# Mutations in an antibody Fv designed against a heavy-metal-associated domain

The target was a heavy-metal-associated domain-containing protein from Verrucomicrobiota.

Target sequence: METNLQNDGTETRRIGIAGMTCEKCVRRVEKALRGVDGVRDVQVDLNSAVATVRFETARTNIASLHEALLQSGYRPSAEMPV

Starting Fv, numbered sequentially along each chain: VH: EVKLVESGGDLVKPGGSLKLSCAASGFTFSEYFMSWVRQTPDKRLEWVATIIESGSSTYYPDSVKGRFTISRDNAKNTLYLQIDSLKSEDTAIYFCARDDVTEGLDYWGQGTSVTVSS VL: DIVMTQSPATLSVTPGDRVSLSCRASQTIVIFLHWYQQKSHESPRLLIKFASTLASGIPSRFSGSGSGSDFTLSINSVEPEDVGVYYCQNDVRSPITFGGGTKLEIK

Predicted complex (target, then binder):
Amino acid sequence: METNLQNDGTETRRIGIAGMTCEKCVRRVEKALRGVDGVRDVQVDLNSAVATVRFETARTNIASLHEALLQSGYRPSAEMPV
Amino acid sequence: EVKLVESGGDLVKPGGSLKLSCAASGFTFSEYFMSWVRQTPDKRLEWVATIIESGSSTYYPDSVKGRFTISRDNAKNTLYLQIDSLKSEDTAIYFCARDDVTEGLDYWGQGTSVTVSS
Amino acid sequence: DIVMTQSPATLSVTPGDRVSLSCRASQTIVIFLHWYQQKSHESPRLLIKFASTLASGIPSRFSGSGSGSDFTLSINSVEPEDVGVYYCQNDVRSPITFGGGTKLEIK
């Protein structure tokens, strides 16, 4: 549940997701992000259309997460929460 | 090895009710969405219900909303469709299908026939 | 609701022919399009998922292409066992909708 309070080599980012309208979308976004090497945790909120991702910065980056979403048919929002 | 077997289809009068069942085997039932799709006599396919893994959320098209209820019993590996207030346009073969959200409807049962006739 | 329109309604071919079946969505569905085959007296079978990915166990003569609103199912060398009806399906959002089908026949 908790991202640890220590810097364990991970970063947590929030990514807005365009076109996420149903529970299937939630599952698809979760699978796309978890499939990226180095992702440790994914939580997707349908109501806010936001995915919260914790990932190992030595293994991946935000650009790789965006690419995985695009390949799965979902566009990261231009007004992505910080 | 994945197997889905529907039952409960029958000849009924308008206004009647039926409960369809789908027995699942060969996979971890509780990990999948499940759907009902019907095929009308003109061979058209129409989606009629979807239920998520836990059963806590269900989805229907407007044509059946309020009359159809999808449910599941994960302990018995069984999917259900309660069909109330039956109309002649509900005449169809009803298929249960495994709804793998990243694969589509990847396994279908053989179907069970519902005929609504006065 | 997203209307899925398939053409032609019927396609009569000779074994070995290359054929293409069209499916159009009334609104963009991105890549959330699946293709199913239904042989006489059988249930539908998943052929192509997400516009272009071959489902497990499906022969490589089947392929899918397209995105947005225009999609194509291709069979590069039709075999007699391919006789049946082919349906496309919108899976982008509720309500989930199917095309009316294309019947493939052998002359």

All structures and binding effects were computed rather than measured.

## Round 1: heavy-chain T102P

Heavy-chain T102, in CDR-H3, lay against target K31 and hydrogen-bonded to it. T102P came out far behind the template, initially the starting Fv, in predicted binding. No reliable complex was obtained. Proline lacks the hydroxyl and restricts the backbone, either of which could have disrupted this contact.

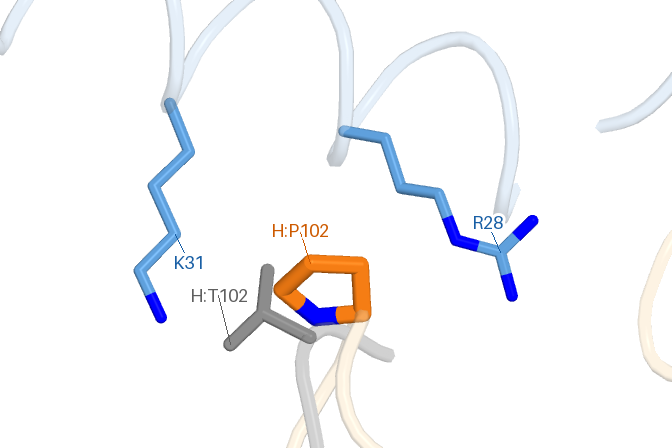
Heavy-chain T102P with target R28 and K31 (old side chain gray, new orange, target residues blue). These views use one predicted model apiece and draw its polar contacts as dashes; the description keeps to bonds found in a majority of the models.

## Round 2: heavy-chain D99E

Heavy-chain D99, in CDR-H3, formed a salt bridge with target K24. The Fv bearing D99E was predicted to bind worse than the template. Its placement was uncertain. Because the charge was retained, the longer side chain may have mispositioned the carboxylate.

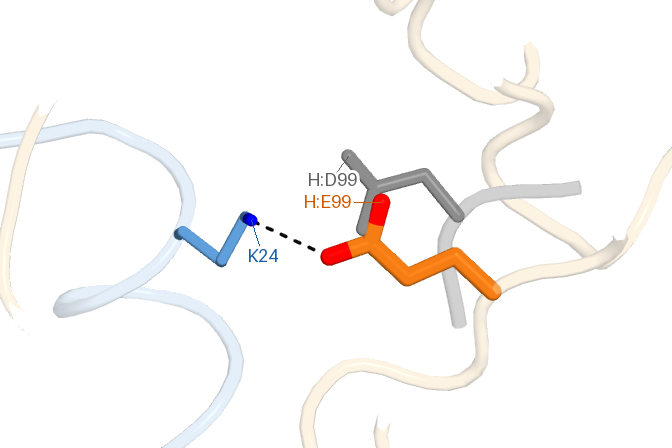
Heavy-chain D99E with target K24.

## Round 3: light-chain V30I

Light-chain V30, in CDR-L1, rested against target G73. For V30I, the computed verdict was impaired binding. No dependable binding mode emerged. Glycine allows a close approach to the backbone, which perhaps left no room for an extra carbon.

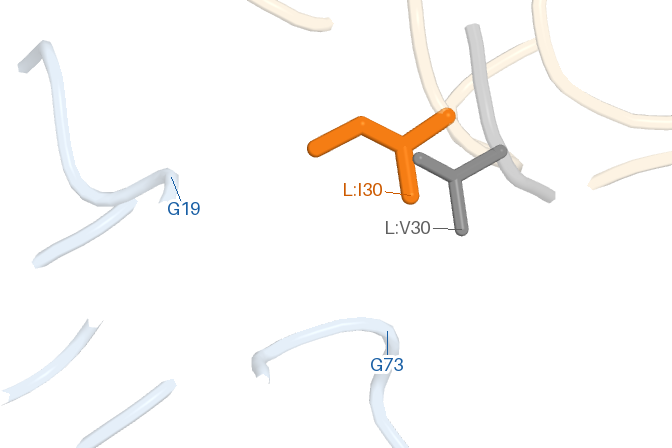
Light-chain V30I with target G19 and G73.

## Round 4: light-chain F32N

Light-chain F32, in CDR-L1, contacted target R28, G73 and Y74. With F32N, predicted binding was poorer. The complex was unresolved, but asparagine probably could not replace a broad aromatic face suited to arginine and tyrosine neighbors.

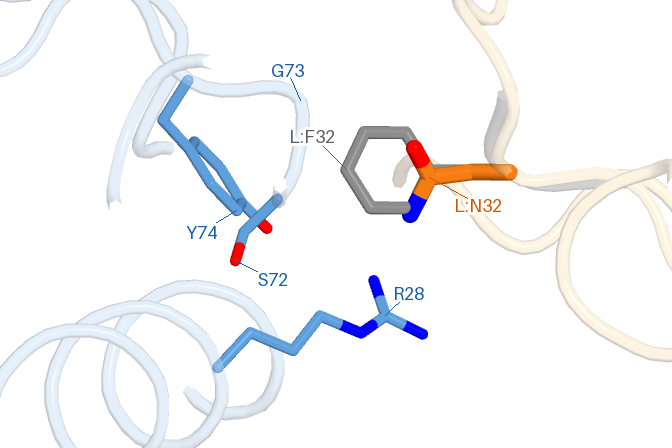
Light-chain F32N, overlaid on the template's pose, with target R28, S72, G73 and Y74.

## Round 5: heavy-chain S57T

Heavy-chain S57, in CDR-H2, only grazed target E23. Edited by S57T, the Fv was predicted to bind more strongly, and it became the template. T57 remained marginal, but heavy-chain Y59 gained contact with target C22 and a hydrogen bond to the E23 backbone. The branched threonine may have acted indirectly, by settling the loop.

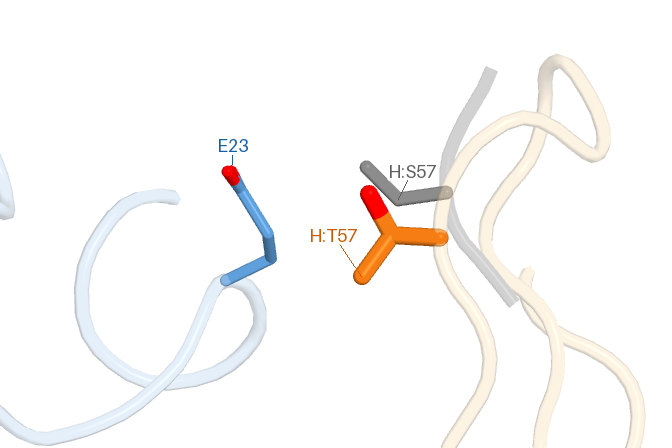
Heavy-chain S57T with target E23.

## Round 6: light-chain F32L, D91T and V92I

Light-chain F32 contacted target R28, G73 and Y74. In CDR-L3, D91 formed salt bridges with target K24 and R28 and a backbone hydrogen bond to R28, while V92 brushed target C25. With F32L, D91T and V92I, the modelled association deteriorated sharply. No reliable complex remained. Losing the ring or the charge could explain this, but the effects were not separated.

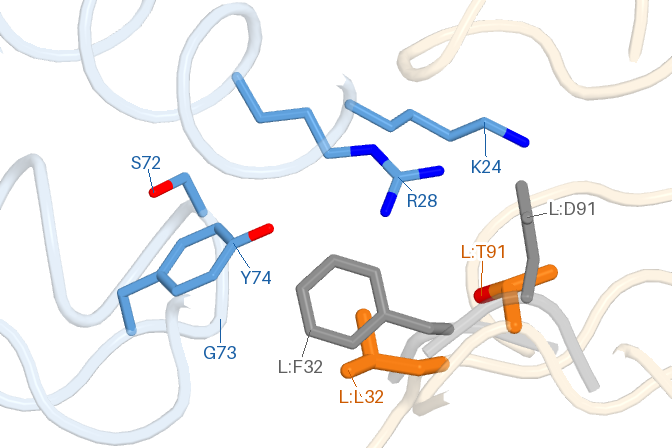
Light-chain F32L and D91T, overlaid on the template's pose, with target K24, R28, G73 and Y74.

## Round 7: heavy-chain Y59R and T102W, light-chain F50W

Heavy-chain Y59 engaged target C22 and the E23 backbone, and T102 engaged target K31. Light-chain F50, in CDR-L2, lightly touched target R28. Together, Y59R, T102W and F50W fell far behind the template in predicted binding. The Fv could not be placed with confidence. Added bulk, lost hydroxyls or positive charge near a basic surface may have contributed.

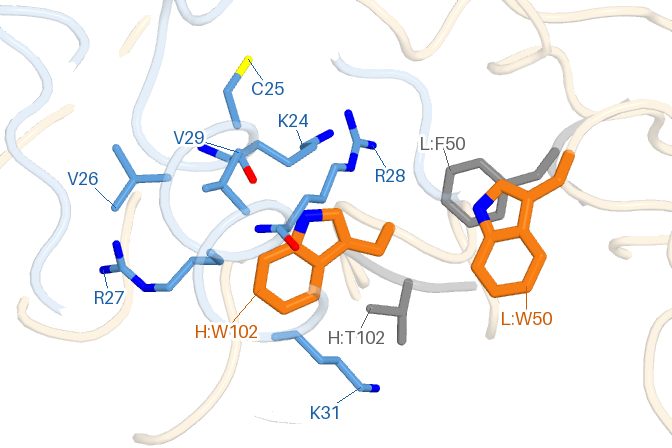
Heavy-chain T102W and light-chain F50W, overlaid on the template's pose, with target K24, R27, R28 and K31.

## Round 8: heavy-chain F33T

Heavy-chain F33, in CDR-H1, lay against E23, K24 and R27 on a target helix. The Fv bearing F33T was predicted to bind far worse. Its binding mode was undetermined. Threonine was probably too small to cover the aliphatic stems of these charged residues.

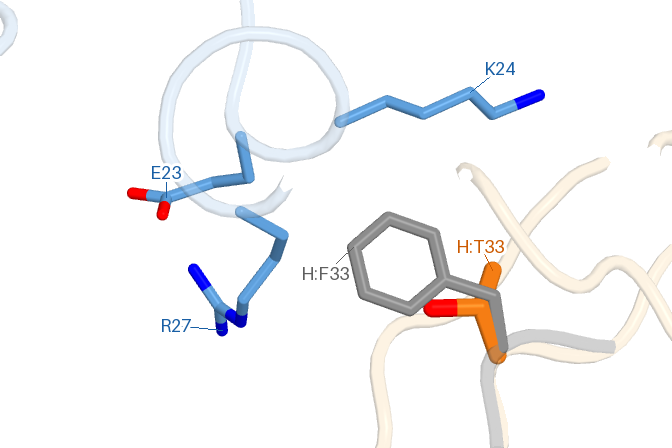
Heavy-chain F33T, overlaid on the template's pose, with target E23, K24 and R27.

## Round 9: light-chain F32L

Light-chain F32 spanned target R28, G73 and Y74. For F32L alone, the computed verdict was severe impairment. No trustworthy complex emerged. With round 4, this suggested that the position needed the flat ring and that hydrophobicity was insufficient.

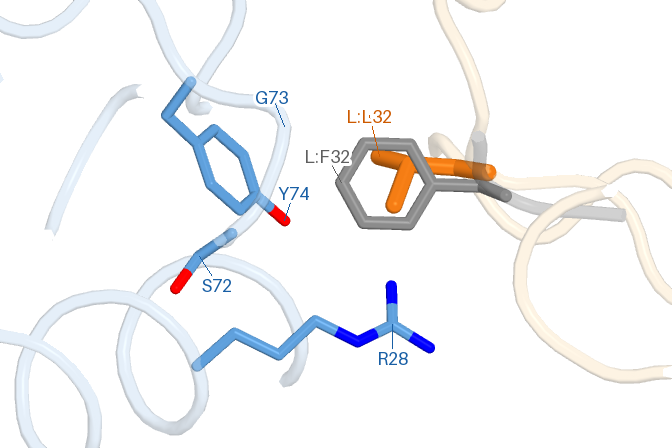
Light-chain F32L with target R28, S72, G73 and Y74.

## Round 10: light-chain I96E

Light-chain I96, in CDR-L3, had no persistent contact with the target. With I96E, predicted binding was better, and the mutation was carried forward. E96 formed a salt bridge with target K24, and light-chain F50 settled against target R28. The glutamate probably complemented heavy-chain D99 and light-chain D91 around the lysine's positive charge.

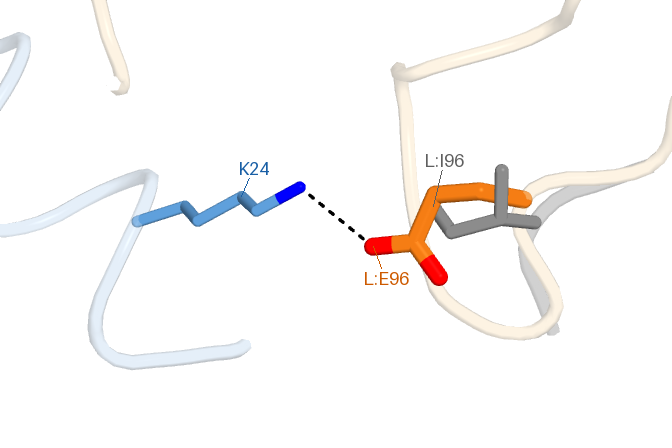
Light-chain I96E with target K24.

## Round 11: light-chain T53S, S94G and E96I

Light-chain T53 (CDR-L2) and S94 (CDR-L3) made no lasting target contacts, whereas E96 paired with target K24. Edited by T53S, S94G and E96I, the Fv was predicted to bind much less strongly. S53 stayed clear of the target, G94 grazed its C22, and I96 only brushed its K24. Given round 10, the lost salt bridge was a likely contributor, although glycine may also have loosened the loop.

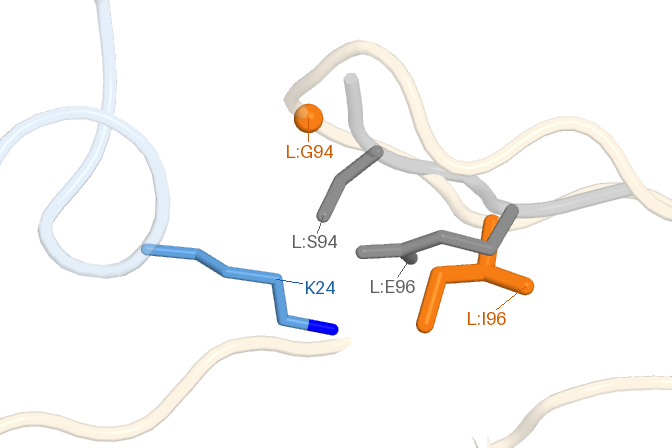
Light-chain E96I and S94G with target K24.

## Round 12: light-chain S52T, V92I and P95L

Light-chain S52 (CDR-L2) and P95 (CDR-L3) did not consistently reach the target, and V92 lightly touched target T21 and C25. With S52T, V92I and P95L, the modelled association improved, and all three entered the template. T52 and L95 remained out of contact, while I92 grazed target C25 and R28. Heavy-chain T57 now rested against target E23, and light-chain S94 against target C22. A subtle loop adjustment was plausible, but no single mutation could be credited.

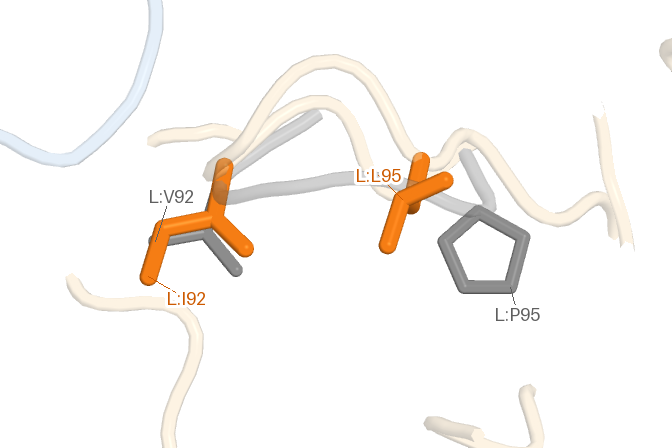
Light-chain V92I and P95L, with no target residue close enough to draw.

## Round 13: light-chain D91N

Light-chain D91 formed salt bridges with target K24 and R28 and a backbone hydrogen bond to R28. D91N came out far behind the template in predicted binding. No dependable complex was found. Asparagine is similar in size but neutral, which pointed to charge as the requirement.

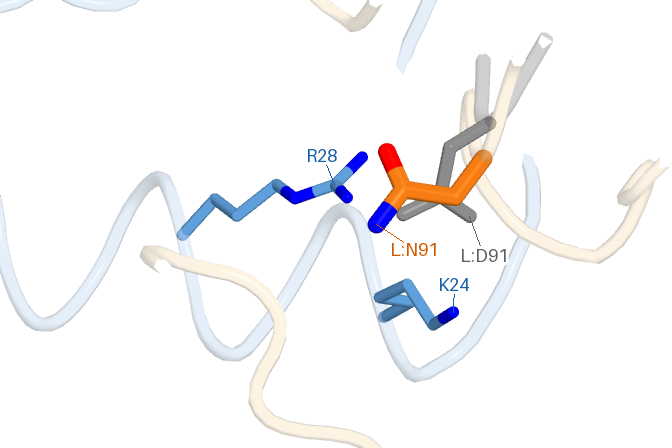
Light-chain D91N, overlaid on the template's pose, with target K24 and R28.

## Round 14: heavy-chain T57Y

Heavy-chain T57 rested against target E23. The Fv bearing T57Y was predicted to bind worse. Y57 kept that contact, so the contacts did not explain the decline. A compact, branched residue may have suited the loop better.

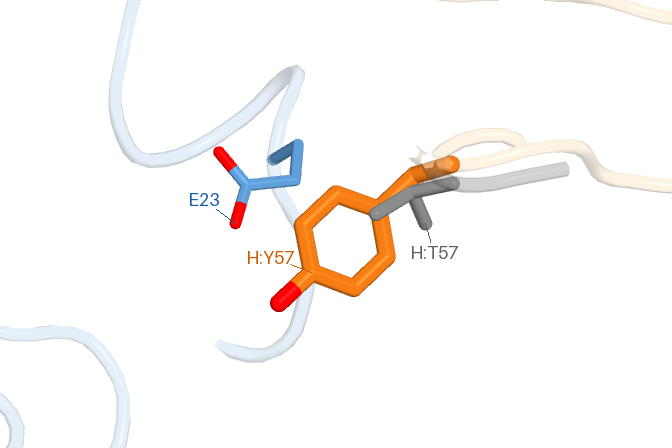
Heavy-chain T57Y with target E23.

## Round 15: heavy-chain F33Y, light-chain I31Q and R93L

Heavy-chain F33 covered target E23, K24 and R27. Light-chain I31 (CDR-L1) contacted target G73, and R93 (CDR-L3) brushed target T21 and C22. For F33Y, I31Q and R93L together, the computed verdict was severe impairment. The Fv had no reliable placement. New polar groups at closely packed positions may have been costly, but no mutation was isolated.

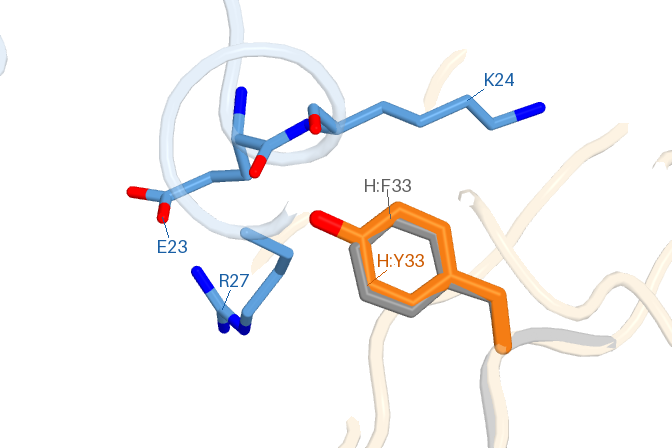
Heavy-chain F33Y, overlaid on the template's pose, with target E23, K24 and R27.

## Round 16: heavy-chain F33Q, light-chain F32E and D91Q

Heavy-chain F33 lay on target E23, K24 and R27, light-chain F32 lay on target R28, G73 and Y74, and light-chain D91 paired with target K24 and R28. With F33Q, F32E and D91Q, predicted binding was far poorer. The complex was again unresolved. Each position had been sensitive when mutated alone, so all three changes may have contributed.

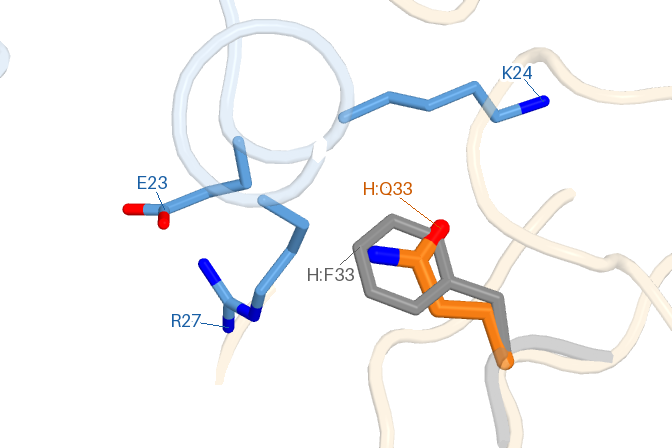
Heavy-chain F33Q, overlaid on the template's pose, with target E23, K24 and R27.

## Round 17: light-chain T53S

Light-chain T53 made no persistent target contact. Edited by T53S alone, the Fv was predicted to bind about as strongly as the template, which was retained. S53 also stayed off the interface, suggesting that this mutation had contributed little in round 11.

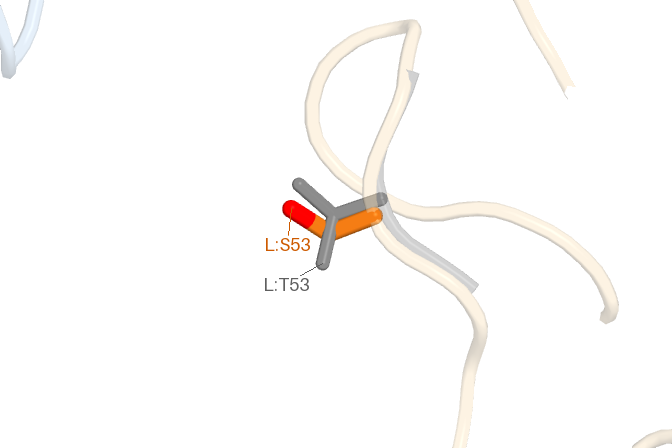
Light-chain T53S, with no target residue close enough to draw.

## Round 18: heavy-chain I52D

Heavy-chain I52, in CDR-H2, contacted target E23. With I52D, the modelled association roughly held, and the template was unchanged. D52 lost that contact and grazed target R27. Weak attraction to the arginine may have offset the lost packing.

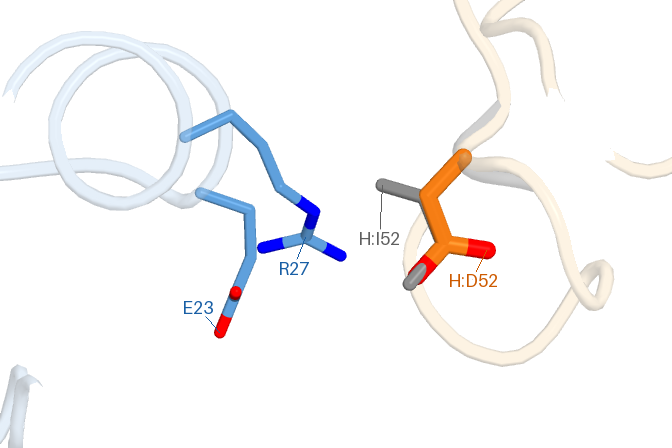
Heavy-chain I52D with target E23 and R27.

## Final design and the target's preferences

The best design was the round 12 template, carrying heavy-chain S57T and light-chain S52T, V92I, P95L and I96E. It was predicted to bind far better than the starting Fv, with moderate confidence in its interface.

Final sequence: VH: EVKLVESGGDLVKPGGSLKLSCAASGFTFSEYFMSWVRQTPDKRLEWVATIIESGSTTYYPDSVKGRFTISRDNAKNTLYLQIDSLKSEDTAIYFCARDDVTEGLDYWGQGTSVTVSS VL: DIVMTQSPATLSVTPGDRVSLSCRASQTIVIFLHWYQQKSHESPRLLIKFATTLASGIPSRFSGSGSGSDFTLSINSVEPEDVGVYYCQNDIRSLETFGGGTKLEIK

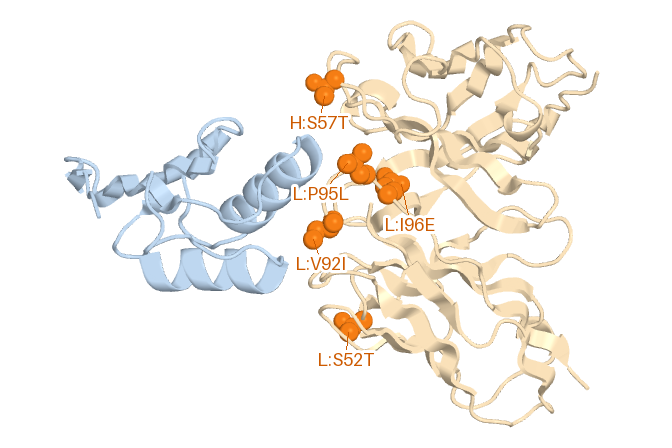
The final complex, with the target pale blue, the Fv pale orange and side chains differing from the start as orange spheres.

The predictions favored acidic side chains facing the target's basic helix. Heavy-chain D99 and light-chain D91 and E96 converged on target K24, with D91 also engaging target R28. Heavy-chain E53 paired with target R27, and V101 lay on target K24 and R27, although neither was varied.

They also favored phenylalanine at heavy-chain 33, over target E23, K24 and R27, and at light-chain 32, against target R28, G73 and Y74. At the edges, compact residues were preferred: threonine at heavy-chain 57 and 102, beside target E23 and K31 respectively, and valine at light-chain 30, beside target G73. Heavy-chain 52 and light-chain 53 tolerated the substitutions tried.

The predictions argued against neutralizing light-chain D91, lengthening heavy-chain D99, replacing either central phenylalanine with a nonaromatic residue, enlarging light-chain V30 or heavy-chain T57, and placing proline at heavy-chain 102.